# Interface variants of a minibinder against a MIP18 family-like domain-containing protein

The starting design was a 79-residue minibinder that rested its third and fourth helices, and the loop between them, on a loop-rich surface of a MIP18 family-like domain-containing protein. All structures and effects described here were predicted, and none was measured.

Target sequence: MAGARLQALPALTVEDIYAALRDCFDPEVKLNLVDLGLIYDVAIEADPHAAPSFPRQRVKVRMTLTTPQCPASGLIFEQVHNRLAAIQQVSRAEVDLVWEPKWTAHRISAAGRAQLGL

Starting design: SERRERLRRAWREDLSEIRARFSPEERAAMERAFADPQDALQMFMTLMPRNGLSIGQNPEAMAFFKELLRWALDEEEAQ

Co-folded model of the target and the binder:
């Protein structure tokens, strides 16, 4: 059987992470987490333990929820973590839930407001 | 305000079937939340899924939700 020819995947950018997070949705609002304004920060660093021929990266996302008592918090957290961990270059995904600054409706993007008819 | 009163009435009358699914304590909490547009918005977003209800799957709830969002956006911009 012939061996597979592997090609090193390109290094992730912050834009790649935001694009992935647009696949994650708040189940009540039907709006992705980026347009809802829930993503506060994205950090990417090289994984020093990855093989040189197959570089991988660690991703940390700092985010919030629409309310501190959000009943869907576990679902949203798992959705984000699983989406990031599914990216082939990602060796570790961390999601930090933070409560400052507080989420308000002003954080909804122009695109998100347009999608909601606001 | 007139918008607050209109939305409180919509909650009581237009969403009466949904409101009936809430506990008496939850209904009281929602009534108190109308004192502030951000509180009303966040309380509604909390209580709907807590009671197994979907805002996005219910046209009346979605319409009400959008009005709460407009209220929250307008009041904060006015300040």

Binder helix 3 ran from target Trp103 and Thr104 to target Thr66, Thr67, Gln69 and Pro71. In the binder loop, the backbone of Ile55 hydrogen-bonded to target Glu28. Helix 4 covered target Val29, Ala105, His106 and Leu116 through Leu118. Each trial edited the best binder so far, called the reference, and was compared with it.

Trial 1. Met45Asp, Thr46Tyr and Gly56Tyr were disfavored by the calculation. Binder Asp45 gained a hydrogen bond to target Thr66, while Tyr46 gave up the bond to target Thr67 and the contact with Gln69. Partly burying a carboxylate may have cost more than Tyr56 gained by reaching target Glu28 and Lys30.

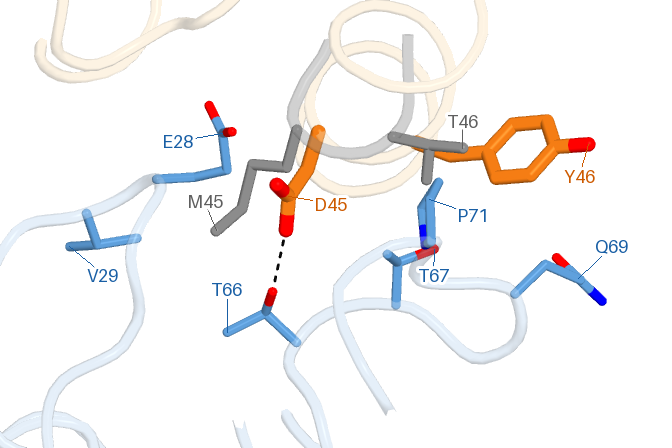
Met45Asp and Thr46Tyr near target Thr66, Thr67 and Gln69, with old side chains gray, new ones orange and target residues blue. Here and below, any dashes link polar atoms that lie close in one sampled model; the text counts only contacts that most of the models share.

Trial 2. Pro49Ile, Ile55Asn and Met62Trp left the prediction essentially unchanged and were not kept. Binder Ile49 and Asn55 added packing and a hydrogen bond, respectively, at target Glu28. Trp62 reached target Val29, Lys30 and Leu116 from a previously unengaged position. These extra contacts brought no net benefit.

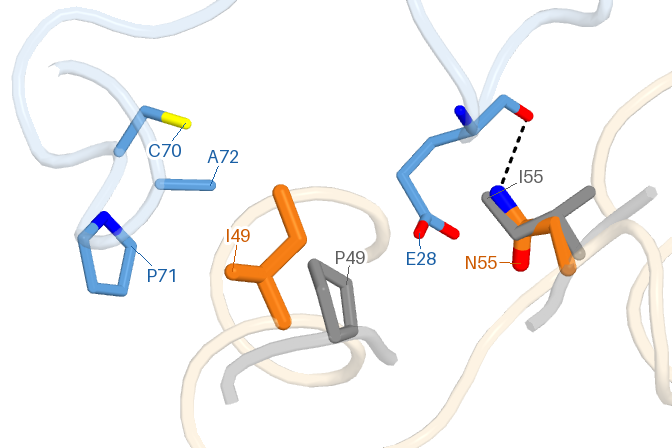
Pro49Ile and Ile55Asn beside target Glu28 and Pro71.

Trial 3. The predicted effect of Lys66Leu with Glu76Asp was neutral, and the reference stood. Binder Leu66 lay against target Leu116 instead of hydrogen-bonding to its backbone, and Asp76 still met target His106. Packing may have compensated for the lost bond.

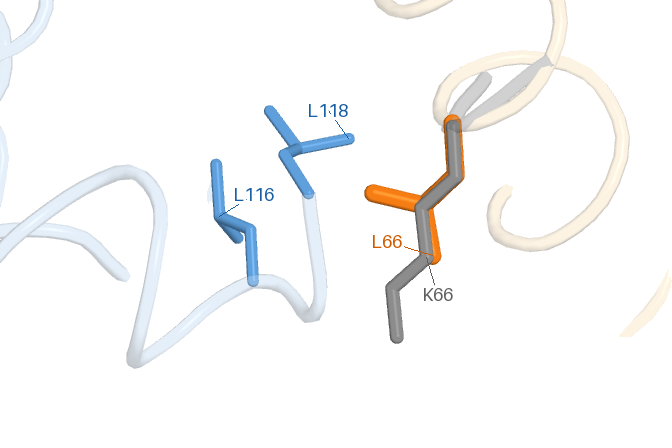
Lys66Leu with target Leu116 and Leu118.

Trial 4. Leu41Val and Lys66His had a negative predicted effect. Binder His66 preserved the bond to target Leu116 and added contact with Leu118, while Gln42 gained a bond to target Lys102. The shorter Val41, however, scarcely reached target Trp103, and uncovering that aromatic residue was the likelier cost.

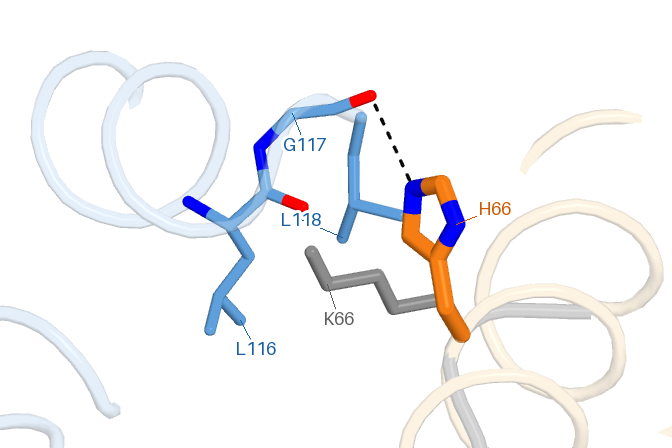
Lys66His next to target Leu116, Gly117 and Leu118.

Trial 5. The calculation favored Gln38Met, Thr46Ile and Gly56Trp, and this variant became the reference. Binder Met38 exchanged a hydrogen bond to the target Trp103 backbone for packing on that residue, and Ile46 made a similar exchange at target Thr67. Trp56 covered target Glu28 and Lys30 and bonded to the backbone of Pro27. Greater nonpolar burial plausibly helped, though no edit could be credited alone.

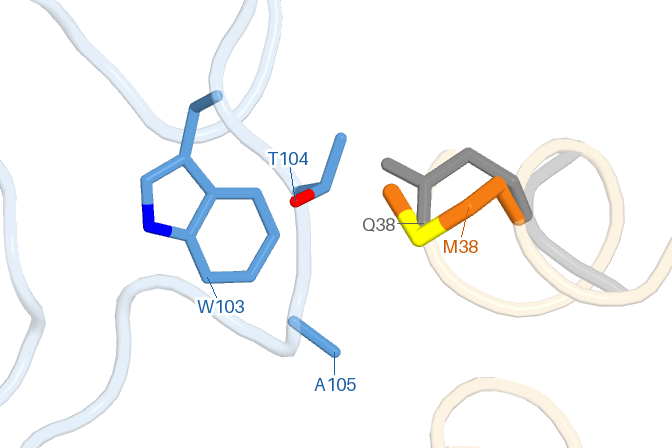
Gln38Met beside target Trp103 and Thr104.

Trial 6. For Ile55Asn with Glu76Ser, the predicted effect was negative. Binder position 55 lost its backbone bond and packing with target Glu28, and the short Ser76 lost both bond and packing with target His106. Either loss could have contributed.

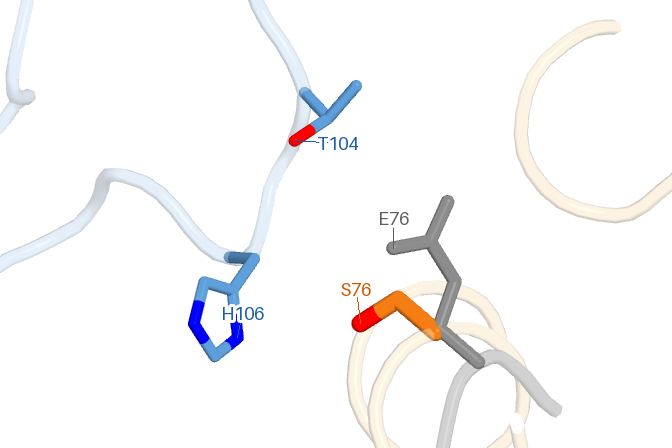
Glu76Ser near target Thr104 and His106.

Trial 7. Met62Ala, Lys66His and Arg70Leu were disfavored. Binder Met62 had made little contact, and His66 retained the bond to target Leu116. Leu70 stayed against target Leu118 but could not donate arginine's hydrogen bond to the Gly117 backbone. That was a plausible cost, as was the lost bond between binder Ile55 and target Glu28.

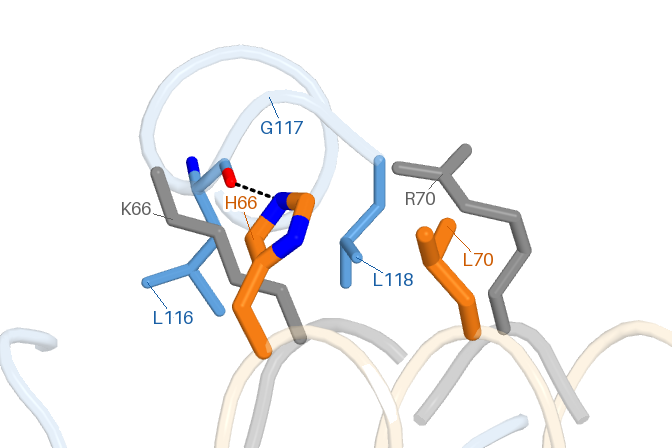
Lys66His and Arg70Leu along target Leu116, Gly117 and Leu118.

Trial 8. Gln42Ser with Leu69Lys had a strongly negative predicted effect. In the reference, binder Gln42 bonded to the target Thr66 backbone and Leu69 rested on target Leu118. The variant could not be placed reliably, so its contacts were unknown. Shortening a hydrogen-bonding side chain and putting charge on a nonpolar patch were both possible causes.

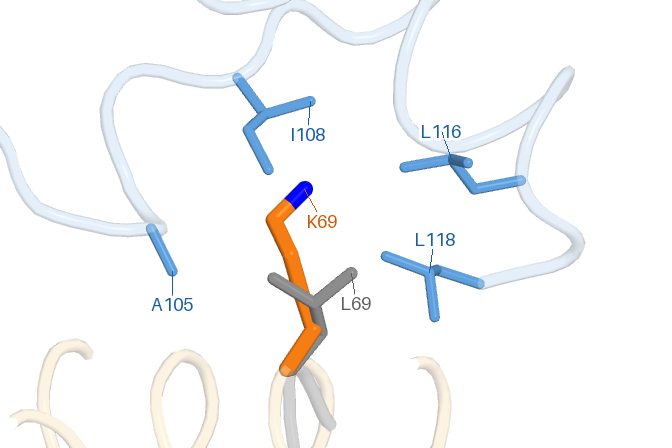
Leu69Lys, overlaid on the reference pose, near target Ala105, Ile108 and Leu118.

Trial 9. The calculation strongly disfavored Met38Val, Arg50Gln and Phe65Ile. Binder Val38 largely withdrew from target Trp103 and Thr104, and Ile65 no longer held target Val29; position 50 was peripheral in both forms. Binder Lys66 also traded its bond to target Leu116 for packing. The two beta-branched replacements probably lacked the necessary reach.

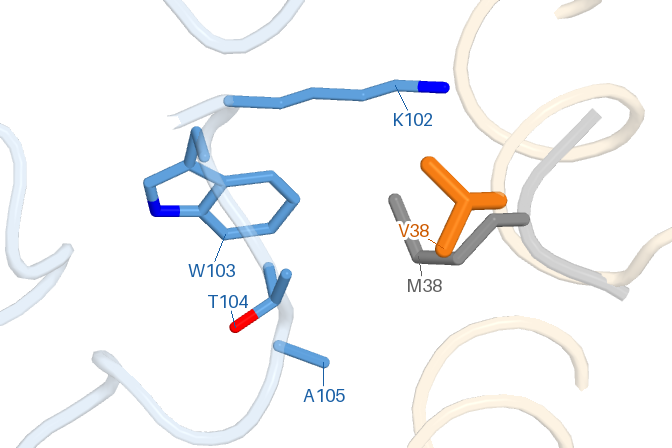
Met38Val with target Trp103 and Thr104.

Trial 10. Arg70Met and Ala72Leu produced a large negative predicted effect. Binder Leu72 gained contact with target Ala105, but Met70 lost the bond to target Gly117, and Ile55 lost its bond to target Glu28. As in trial 7, packing on target Leu118 seemed an inadequate substitute for arginine's polar tip.

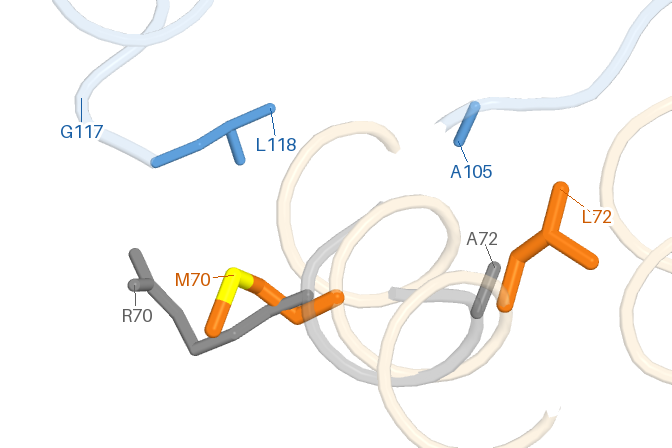
Arg70Met and Ala72Leu near target Ala105, Gly117 and Leu118.

Trial 11. Met38Gln, Trp56Gly and Leu73Ile made no appreciable predicted difference and were not adopted. Binder Gln38 regained its bond to target Trp103, Gly56 shed most of tryptophan's contacts, and Ile73 switched from target His106 to Arg113. Reversing two edits from trial 5 without penalty hinted that Ile46 mattered there, although Ile73 could have masked a loss.

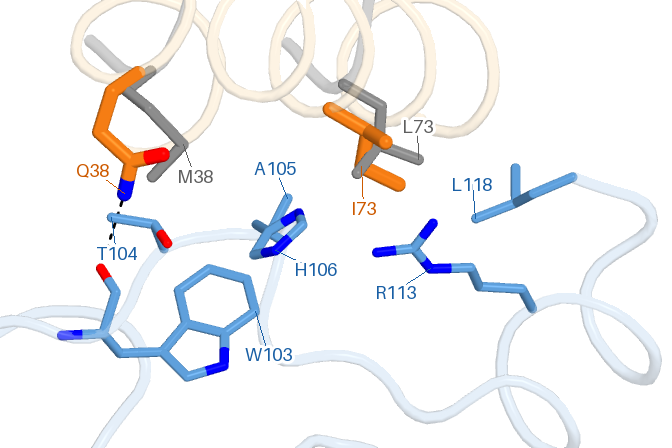
Leu73Ile and Met38Gln with target Trp103, Thr104, Ala105 and Arg113.

Trial 12. The predicted effect of Glu26Asp with Leu73Ile was positive, and both edits entered the reference. Binder Ile73 kept target Ala105 and again exchanged His106 for Arg113, while Glu76 lost its bond to target His106. Position 26, in binder helix 2, had no persistent target contact, making Ile73 the likelier but unproven contributor.

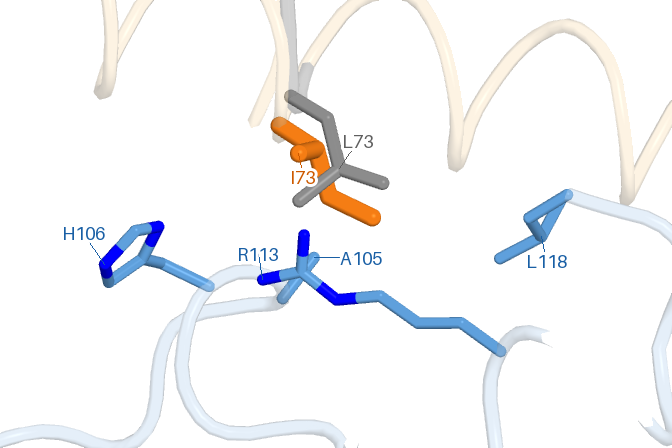
Leu73Ile among target Ala105, His106 and Arg113.

Trial 13. Ile46Ser and Ile55Thr were disfavored by the calculation. Binder Ser46 hydrogen-bonded to target Thr67 but gave up packing on Thr67 and Gln69, and Thr55 lost the backbone bond to target Glu28. The new polar contact apparently did not repay these losses.

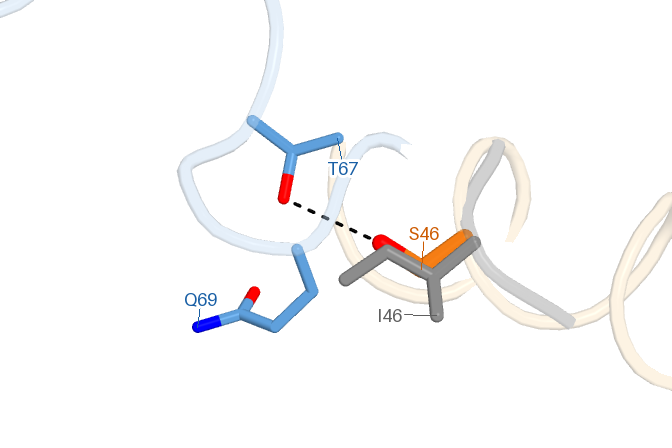
Ile46Ser beside target Thr67 and Gln69.

Trial 14. Combining Met38His with Pro49Met had a negative predicted effect. Binder His38 retained target Thr104 but left Trp103, whereas Met49 added target Cys70 to proline's contacts. Reduced coverage of target Trp103 was a possible cause, consistent with trials 4 and 9.

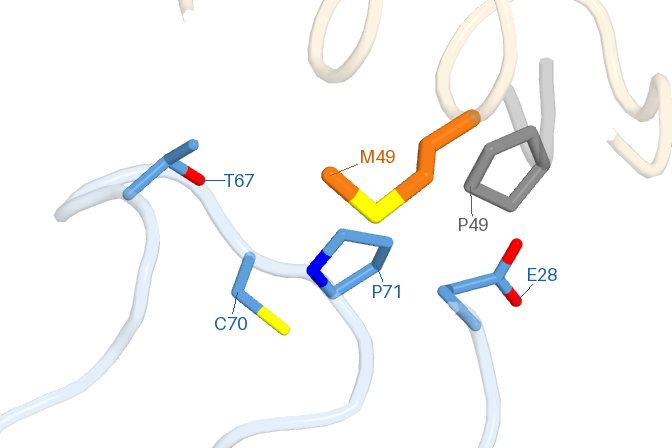
Pro49Met near target Glu28, Cys70 and Pro71.

Trial 15. Phe65Tyr and Glu76Asp were strongly disfavored. Binder Tyr65 remained on target Val29, and Asp76 kept target His106 but lost the bond and packing that glutamate now made with Thr104. Since Glu76Asp had been tolerated in trial 3, albeit in another background, a hydroxyl in nonpolar surroundings may have been the greater problem.

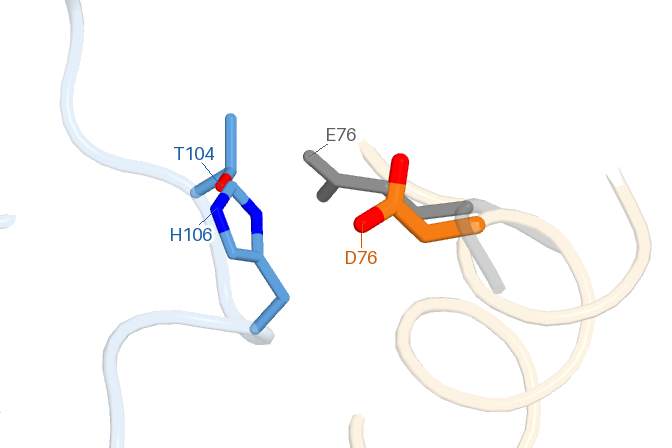
Glu76Asp with target Thr104 and His106.

Trial 16. With Ile46Thr and Ile73Val, the predicted effect was strongly negative. Binder Thr46 replaced packing on target Thr67 and Gln69 with a hydrogen bond to Thr67. Val73 kept the same partners, but binder Glu77 lost a bond to target His106. Both edits removed nonpolar bulk, which may have loosened the fit of both helices.

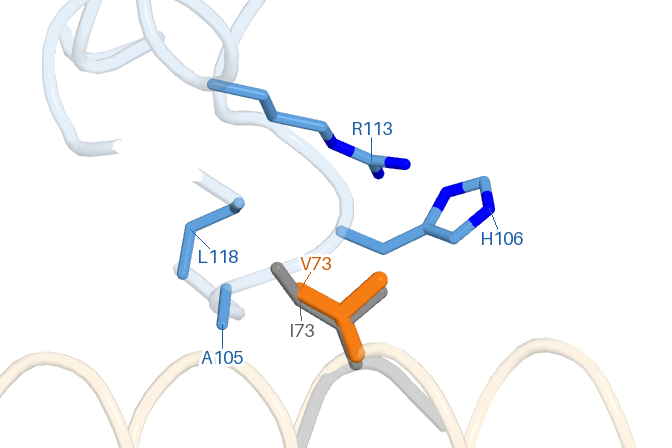
Ile73Val next to target Ala105, His106 and Arg113.

Trial 17. Met38Phe, Ile55Asn and Glu77Gln were heavily disfavored by the calculation. Binder Asn55 kept the backbone bond to target Glu28, but Phe38 made no lasting target contact. Neutral Gln77 lost the salt bridge to target Arg113 and the bond to His106. Either the rigid ring or the missing charge could have been responsible.

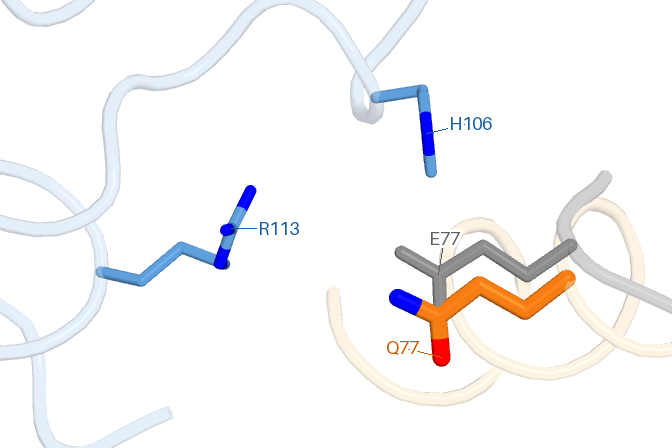
Glu77Gln beside target His106 and Arg113.

Trial 18. Trp56Gly, Phe65Met and Leu69Met were favored and became part of the reference. Binder Met69 reached target Val29, Ala105 and Ile108 as well as Leu118, while Met65 maintained contact with target Val29. Gly56 bonded through its backbone to target Glu28 and Lys30. The flexible methionines may have filled the nonpolar patch more completely, helping to offset lost contacts such as the bond from binder Lys66 to target Leu116.

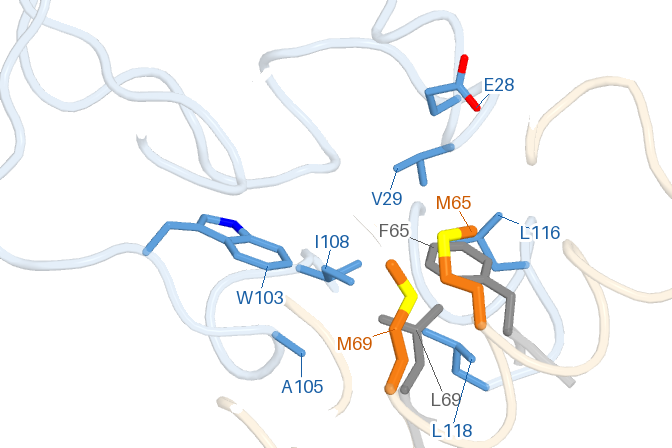
Leu69Met and Phe65Met among target Val29, Ala105, Ile108 and Leu118.

The trial 18 variant was the best overall, with a confidently modelled interface, and the calculation favored it strongly over the start. It carried Glu26Asp, Gln38Met, Thr46Ile, Phe65Met, Leu69Met and Leu73Ile.

Final design: SERRERLRRAWREDLSEIRARFSPEDRAAMERAFADPMDALQMFMILMPRNGLSIGQNPEAMAFMKELMRWAIDEEEAQ

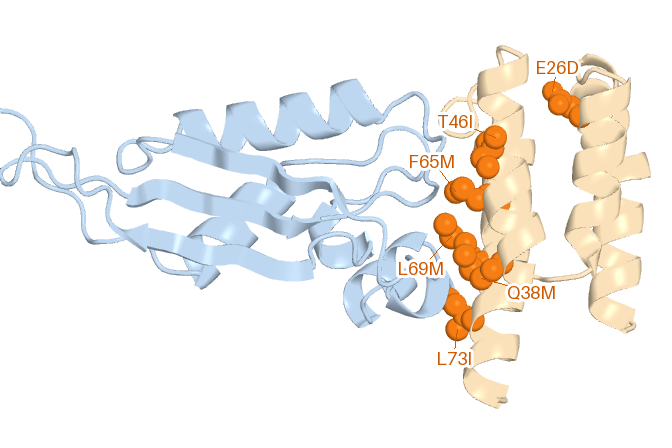
The final complex, with the target pale blue, the binder pale orange and side chains that differ from the start as orange spheres.

The predictions favored a nonpolar interface held by a few polar anchors, although grouped edits left each positional preference an inference. On binder helix 3, they favored Leu41 and Met38 (or possibly glutamine) at target Trp103, and Ile46 against target Thr67 and Gln69. On helix 4, they favored flexible methionines at 65 and 69 over the patch around target Val29, and Ile73 against target Ala105 and Arg113. The preferred anchors were binder Gln42 and Arg70 bonding to the target backbone, glutamates at 76 and 77 facing target Thr104, His106 and Arg113, and the Ile55 backbone meeting target Glu28. Binder position 56 needed no side chain.

The calculation disfavored variants with charge at binder positions 45 or 69, hydroxyl groups at 46 or 65, short branched residues at 38, 41 or 65, rings at 38, or loss of Arg70 or Glu77. Added contacts alone were no guarantee of better predicted binding.